Shaping a minibinder for a DUF4252 protein

One phenylalanine, set in a strand of the target, touches two helices of the starting binder at once. It belongs to a broad hydrophobic surface on a DUF4252 domain-containing protein from Flammeovirgaceae, and the binder has 68 residues in three helices. All structures and binding effects here are computer predictions, not laboratory measurements.

Target: MKKSFIIAIVFILSEVISYGQSGSIDQFFDKYQGNDNLFTMNFSGNFLQSMFENESGEDDIEQAIKGIQDFRIISAKKELNSITTIEVDNLRKRLKKERFEELIKIRNGKSKIDFMILEKNGIVTNFMMLVDDDDEFVVLSFQGEIDLDHIGEITKNMKIDGMEHLKELKK

Starting binder: SYLLLIALIALIIEAIYEFFGGNETLTKQMKISVDTLEKEVDEIDDDSDDEKTVKKMVKKIKKRLASN

Co-folded model of the target and the binder:
Amino acid sequence: MKKSFIIAIVFILSEVISYGQSGSIDQFFDKYQGNDNLFTMNFSGNFLQSMFENESGEDDIEQAIKGIQDFRIISAKKELNSITTIEVDNLRKRLKKERFEELIKIRNGKSKIDFMILEKNGIVTNFMMLVDDDDEFVVLSFQGEIDLDHIGEITKNMKIDGMEHLKELKK
Amino acid sequence: SYLLLIALIALIIEAIYEFFGGNETLTKQMKISVDTLEKEVDEIDDDSDDEKTVKKMVKKIKKRLASN
Repeated sequence: MKKSFIIAIVFILSEVISYGQSGSIDQFFDKYQGNDNLFTMNFSGNFLQSMFENESGEDDIEQAIKGIQDFRIISAKKELNSITTIEVDNLRKRLKKERFEELIKIRNGKSKIDFMILEKNGIVTNFMMLVDDDDEFVVLSFQGEIDLDHIGEITKNMKIDGMEHLKELKK
Repeated sequence: SYLLLIALIALIIEAIYEFFGGNETLTKQMKISVDTLEKEVDEIDDDSDDEKTVKKMVKKIKKRLASN
């Protein structure tokens, strides 16, 4: 009885750690980081905030992107066989077990795009985009805390027209 | 909240397109993604102000990506 209780506590703590940050995503990126046959990039949240600084509506946008802590991308040519379809499928299955929601699944010919998100109480903590194209895999992920209420405010007050030339939108 | 998740994905699609505009695979796939996203939001029959706002946002992003 006492040993079973201790084992149950350890198992529960392991699940809590998994929910706060996706171990499967970190393991996937760590496995392929530094591979010469792959394109990889990692951006900090501070760098992303510098890139998105704009005059109109910046308080709402800055609040949304301030929550991003890490942004990572891997691109792999299939001819080099550095990442296989089996490995991408396994990542997708592990994310579903980690309670990621597959919000959008796009199938266009041979191309497959999956958008997967981990959301709790209106806060998006993890995002994963999986692209399986004819000759390339692209895996893109960020983690942090994005407040969906602020996304709603951005949508209502969006200055995309103000950030871009209005004539291009043909209004 | 499904509409707000759609709005977030549309913003991510636009950001990817703008940051990785030199990558032919990503730009092609982001155009396809926003087209699919527009179809998904058009199938939501919810007459709410949020639905109209999100539909308008997705259409603006689609037009921007198509003009490049």

Each step mutates the binder and compares the result with the running best.

1. What happens when Ile12 and Phe19, in the first helix, both become Met? The pair brings a predicted gain and becomes the running best. Met12 keeps the target's Phe127 and Phe142 as partners. Met19 retains the target's Met51 and Phe52 and adds Phe43, Leu48 and Phe71. A flexible chain may fit among these rings better, though neither mutation is tested alone.

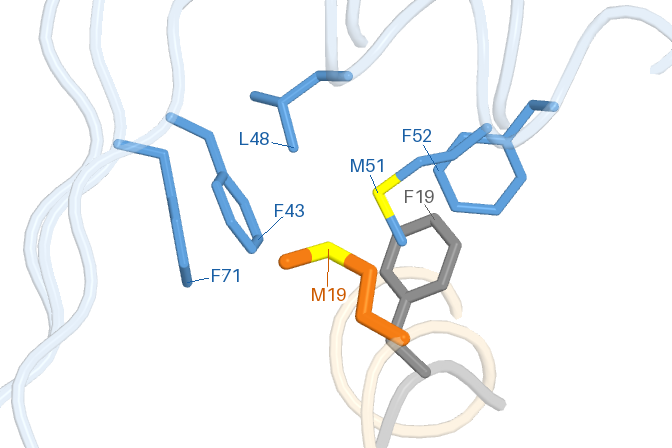
Phe19 to Met near the target's Phe43, Met51 and Phe52, with the old side chain gray, the new orange and target residues blue. Dashes in these pictures mark polar contacts in a single prediction; a bond that most other predictions lack is treated as absent in the text.

2. Does Glu18 to Lys, in the same helix, matter? Predicted binding is about level, so Glu stays. Lys still lies against the target's Phe52 and adds Ile61, contacts that probably need a carbon stem more than a particular charge.

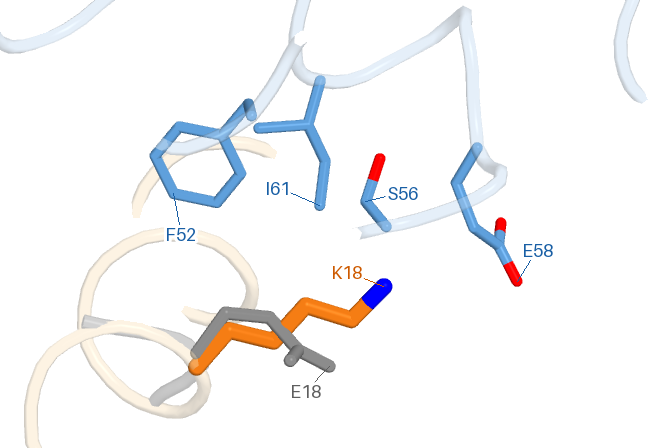
Glu18 to Lys beside the target's Phe52, Glu58 and Ile61.

3. What about Leu8 to Arg, with Met57 to Phe in the third helix? A large predicted loss rules them out. Leu8 nestles against the target's Val124, Ile146 and Ile151, whereas Arg leaves them for Leu148 and a salt bridge with Glu119. Phe57 extends to the target's Ile160 and Met163, and the binder shifts. Putting a charge in a hydrophobic spot is a plausible cause, but Phe57 may share the blame.

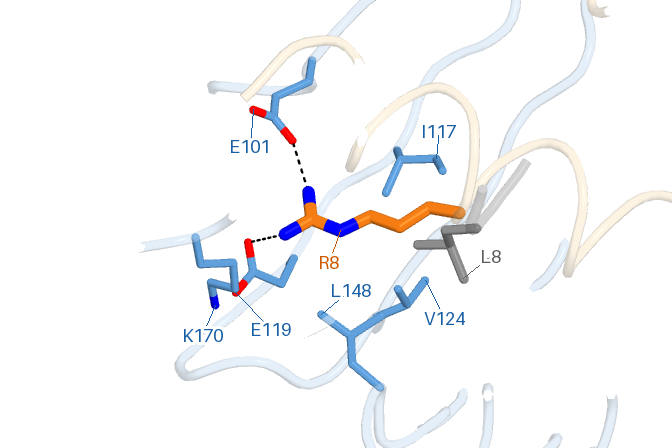
Leu8 to Arg near the target's Glu119, Val124 and Leu148, with the old binder laid onto the new pose.

4. How does Leu5 to Tyr fare, near the start of the first helix? It yields a predicted gain and joins the running best. Tyr keeps Leu's contacts with the target's Leu103, Ile117 and Leu148, and adds packing and a hydrogen bond to Glu119. A ring with a polar tip seems suited to this border between greasy and charged surface.

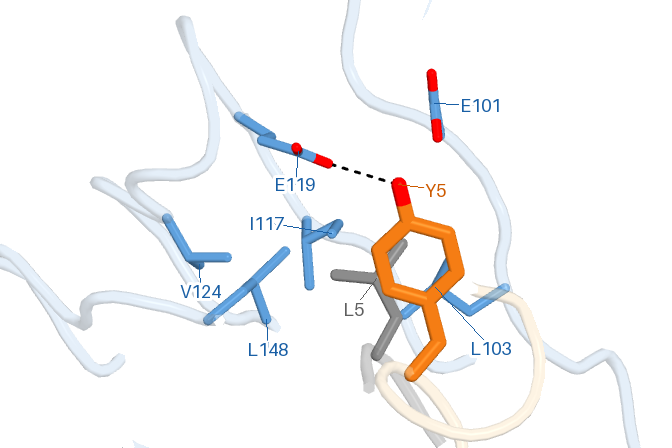
Leu5 to Tyr among the target's Leu103, Ile117, Glu119 and Leu148.

5. Does Thr53 to Ser, in the third helix, make a difference? The prediction hardly moves, and Thr remains. Ser still touches the target's Thr155 but lets go of Lys159, suggesting that the missing methyl group contributes little.

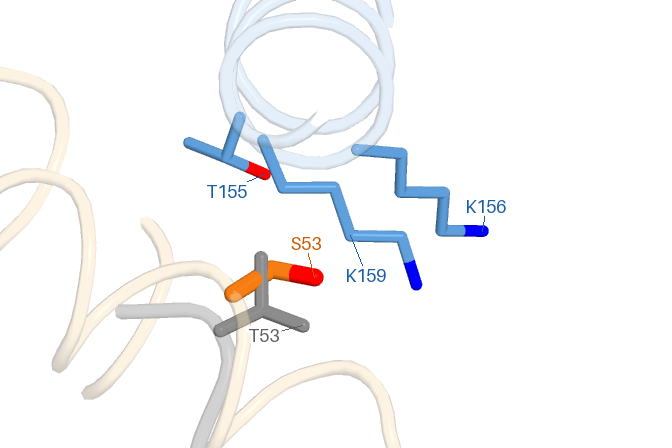
Thr53 to Ser near the target's Thr155 and Lys159.

6. What comes of Phe20 to Leu, with Thr36 to Ile in the second helix? The predicted loss is large, and both are dropped. Leu20 keeps the target's Met41, Phe71 and Ile73, and Ile36 keeps Ile106, so these contacts do not explain it. Elsewhere, the binder's Met30 and Leu37 lose contacts, which may mean the second helix sits less snugly.

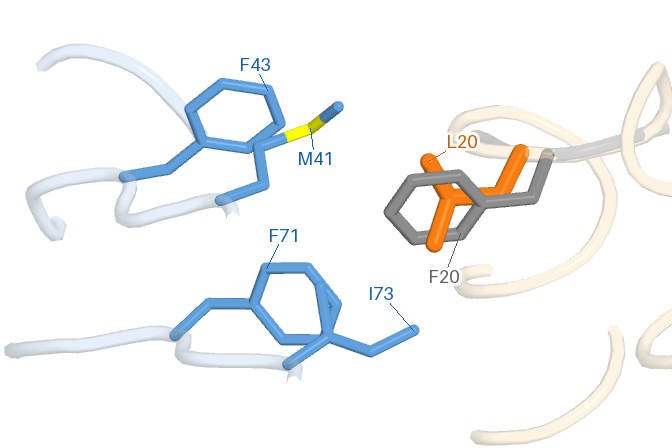
Phe20 to Leu beside the target's Met41, Phe71 and Ile73.

7. And Gln29 to Arg, in the second helix? This gives a predicted loss and is discarded. Gln hydrogen-bonds to the target's Ser111 and Asp133, while Arg forms salt bridges with Asp133 and Glu136. Both touch Ile113 and Val131. The binder's Thr25 loses its packing against the target's Glu136, so the longer chain may crowd a neighbor.

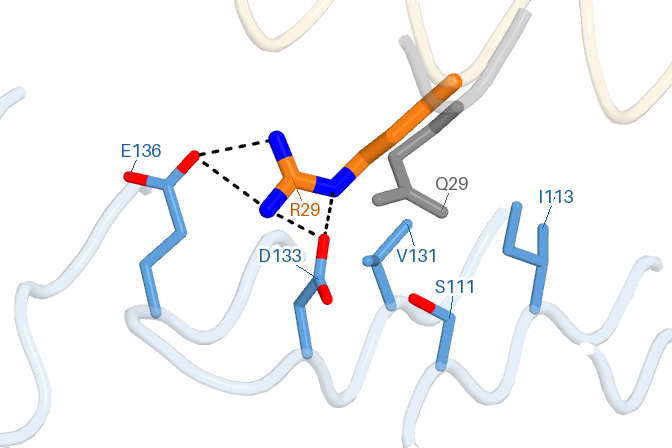
Gln29 to Arg near the target's Ser111, Asp133 and Glu136.

8. What follows from Tyr5 to Asp with Thr36 to Lys? Predicted binding suffers a large loss, and the running best stands. Of Tyr's target partners, Asp keeps only Leu103, while Lys36 still touches Ile106. The binder shifts, and its Leu8 loses hydrophobic contacts. A short acid probably suits the greasy patch beside the target's Glu119 poorly, although Lys36 may also contribute.

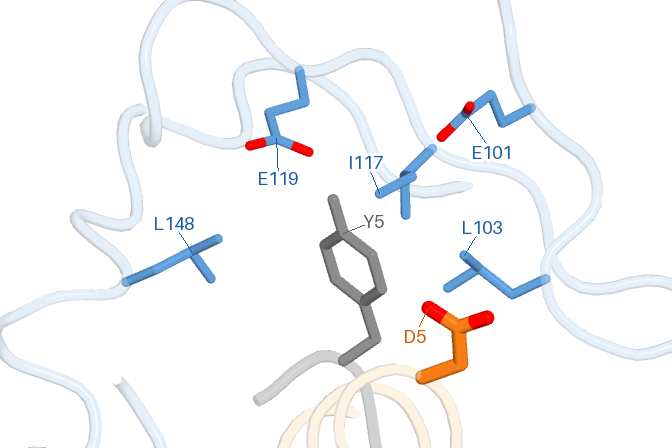
Tyr5 to Asp near the target's Leu103, Ile117 and Glu119.

9. How do Tyr5 to Phe, Glu14 to Asp and Thr36 to Glu do together? The result is a predicted loss, so none is kept. Phe packs as Tyr does but cannot hydrogen-bond to the target's Glu119. Asp14 stays on the target's Ile61, with Glu58 replacing Asp60 as its like-charged neighbor, and Glu36 stays on Ile106. The missing hydroxyl may matter, but this step cannot isolate it.

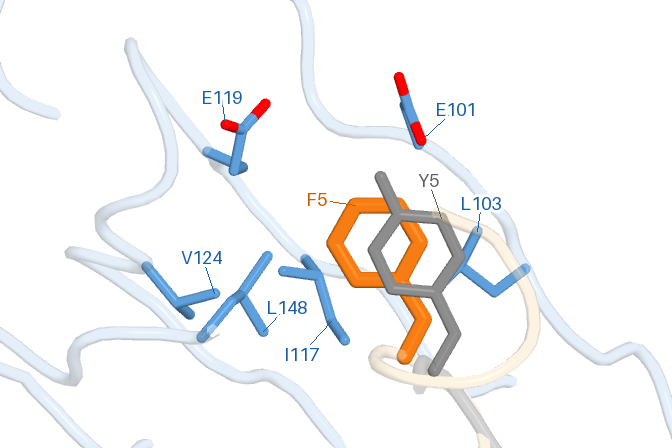
Tyr5 to Phe beside the target's Ile117, Glu119 and Leu148.

10. What does Leu11 to His do in the first helix? Predicted binding holds steady, and Leu stays. His keeps the target's Ala64 but exchanges contacts with Asp60 and Ile151 for a hydrogen bond to Thr155, apparently an even trade.

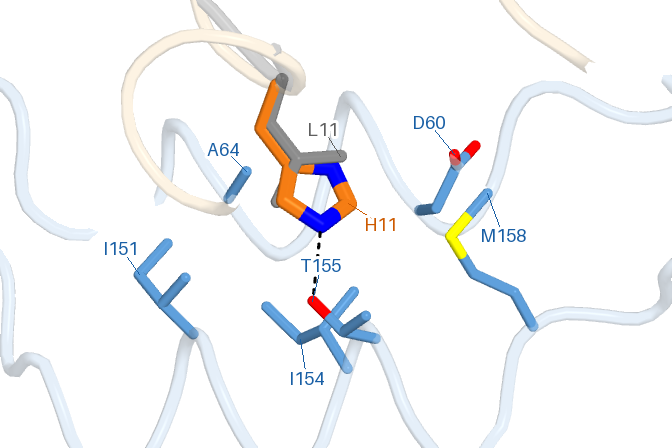
Leu11 to His among the target's Ala64, Ile151 and Thr155.

11. Do Leu4 to Gln and Glu40 to Met change things? The prediction is much the same, and neither is adopted. Leu4 only grazes the target, whereas Gln hydrogen-bonds to its Asp149 and the backbone of Leu148. Met40 reaches the target's Ile104, where Glu had no steady partner. Contacts lost by the binder's Leu8 and Met30 may offset these additions.

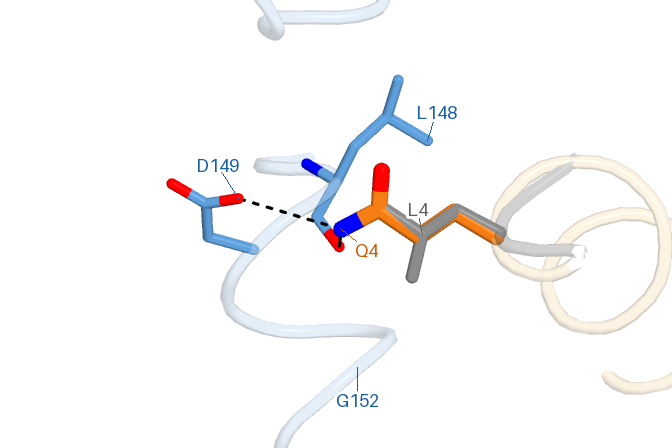
Leu4 to Gln beside the target's Leu148 and Asp149.

12. What of Asp50 to Glu, in the third helix? There is no clear predicted change, so Asp remains. Asp merely brushes the target's Lys156 and Glu finds no lasting partner, so little seems to be at stake.

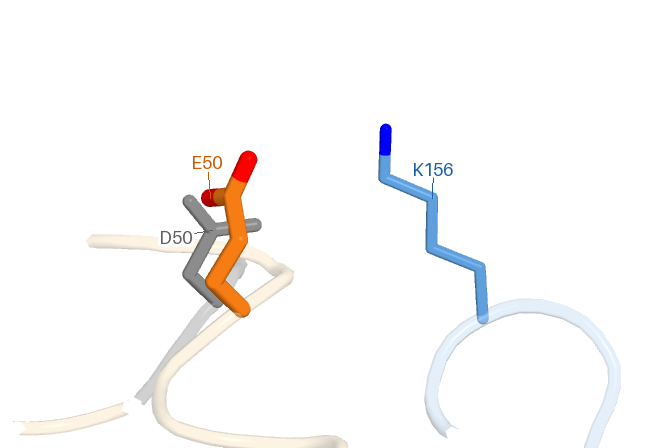
Asp50 to Glu near the target's Lys156.

13. How does Glu18 to Lys behave now that Tyr5 is present? It is again neutral in the prediction and is left out. Lys keeps the target's Phe52 and Ile61 and turns a like-charge encounter with Glu58 into a salt bridge. However, the binder's Arg64 switches from that glutamate to the target's Asp60, so the charges may simply be swapping partners.

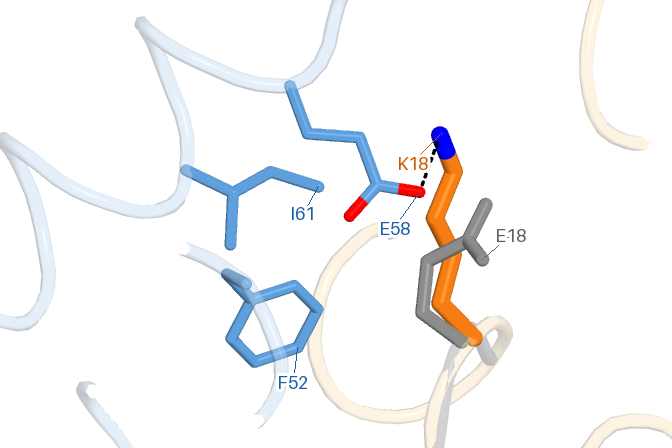
Glu18 to Lys near the target's Phe52, Glu58 and Ile61.

14. What happens with Met19 to Tyr, Thr53 to Ile and Val54 to Ile? The trio is rejected after a large predicted loss. Tyr19 keeps the target's Phe52 but loses Phe43, Met51, Phe71 and Phe142. Ile53 moves from the target's Thr155 and Lys159 to Lys156, and position 54 loses its faint touch on Thr155. A rigid ring may be unable to reach where Met does, though the other mutations could also count.

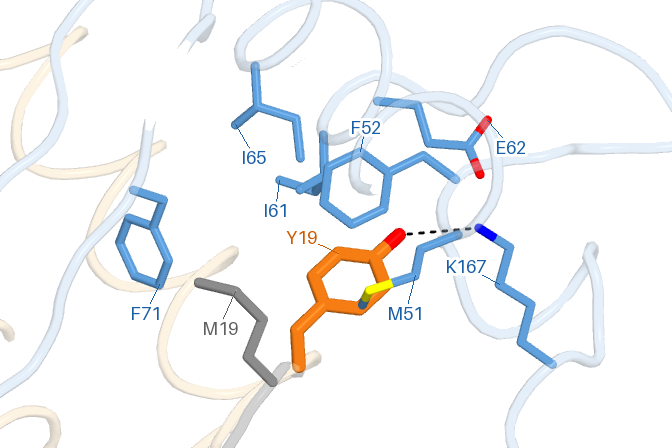
Met19 to Tyr near the target's Met51, Phe52 and Phe71.

15. How do Leu11 to His, Gln29 to Ala and Thr53 to Ser combine? They deliver a predicted gain and form the new running best. His11 hydrogen-bonds to the target's Thr155 and now touches Ile154, while Ser53 stays on Thr155. Ala29 gives up Gln's hydrogen bonds but still meets the target's Ile113 and Val131. His11 and Ser53 are each neutral alone, which points to Ala29 or to the combination, and the contacts cannot settle which.

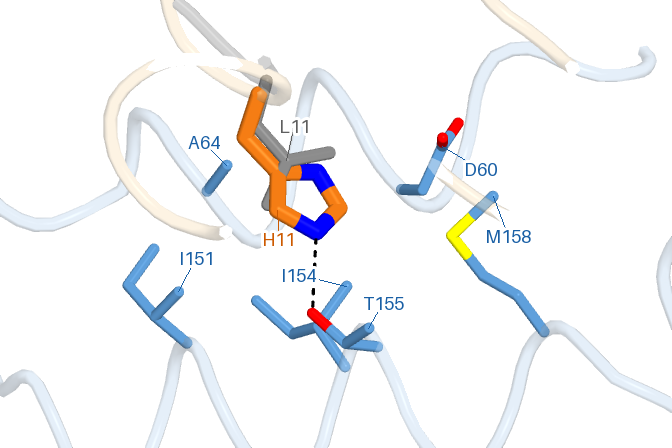
Leu11 to His beside the target's Ala64, Ile154 and Thr155.

16. What about Leu4 to Gln, Glu14 to Leu and Ile16 to Thr? Predicted binding comes out about even, so the running best is unchanged. Gln4 again adds hydrogen bonds at the target's Leu148 and Asp149. Leu14 keeps the target's Ile61 without putting a negative charge near Glu58 and Asp60. Thr16 only skims the target's Leu140 and Phe142, where Ile packs properly, so benefits and costs may cancel.

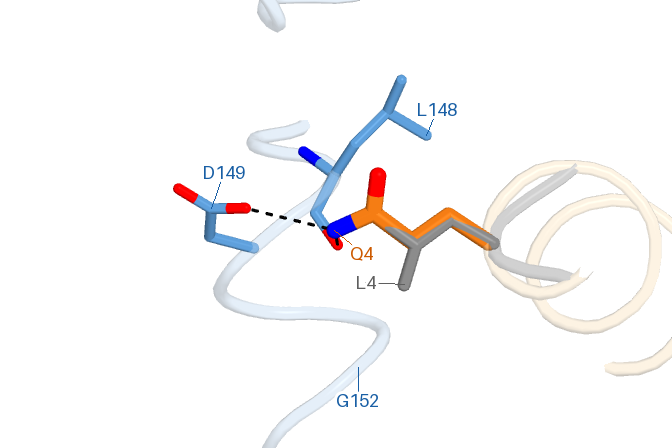
Leu4 to Gln near the target's Leu148, Asp149 and Gly152.

The best design overall comes from step 15 and carries Tyr5, His11, Met12, Met19, Ala29 and Ser53. It shows a large predicted gain over the start, with a confidently modelled interface.

Final binder: SYLLYIALIAHMIEAIYEMFGGNETLTKAMKISVDTLEKEVDEIDDDSDDEKSVKKMVKKIKKRLASN

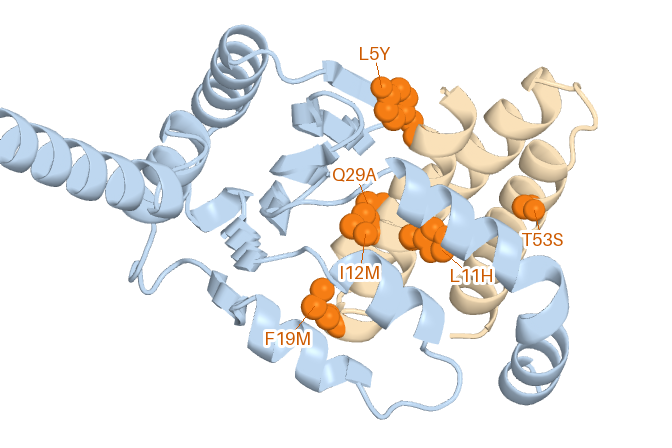
The final complex, with the target pale blue, the binder pale orange and side chains that differ from the start as orange spheres.

So what does this target want? The predictions favor a largely hydrophobic first helix, with Leu8, Ile9, Met12 and Ile16 against the target's strands, and flexible Met19 beside Phe20 in its aromatic cluster. The clearest single preference is binder Tyr5, which covers hydrophobic surface while hydrogen-bonding to the target's Glu119. In the second helix, small Ala29 fits against the target's Ile113 and Val131, and the best design pairs it with His11 and Ser53, both at the target's Thr155. Binder positions 4, 18 and 50 appear tolerant.

The predictions argue against Arg29 and, less directly because other mutations accompany them, against Asp5, Arg8, Tyr19, Leu20 and replacing Thr36. New salt bridges alone bring no predicted gain here, so preserve the hydrophobic packing first and add polar contacts where they leave it intact.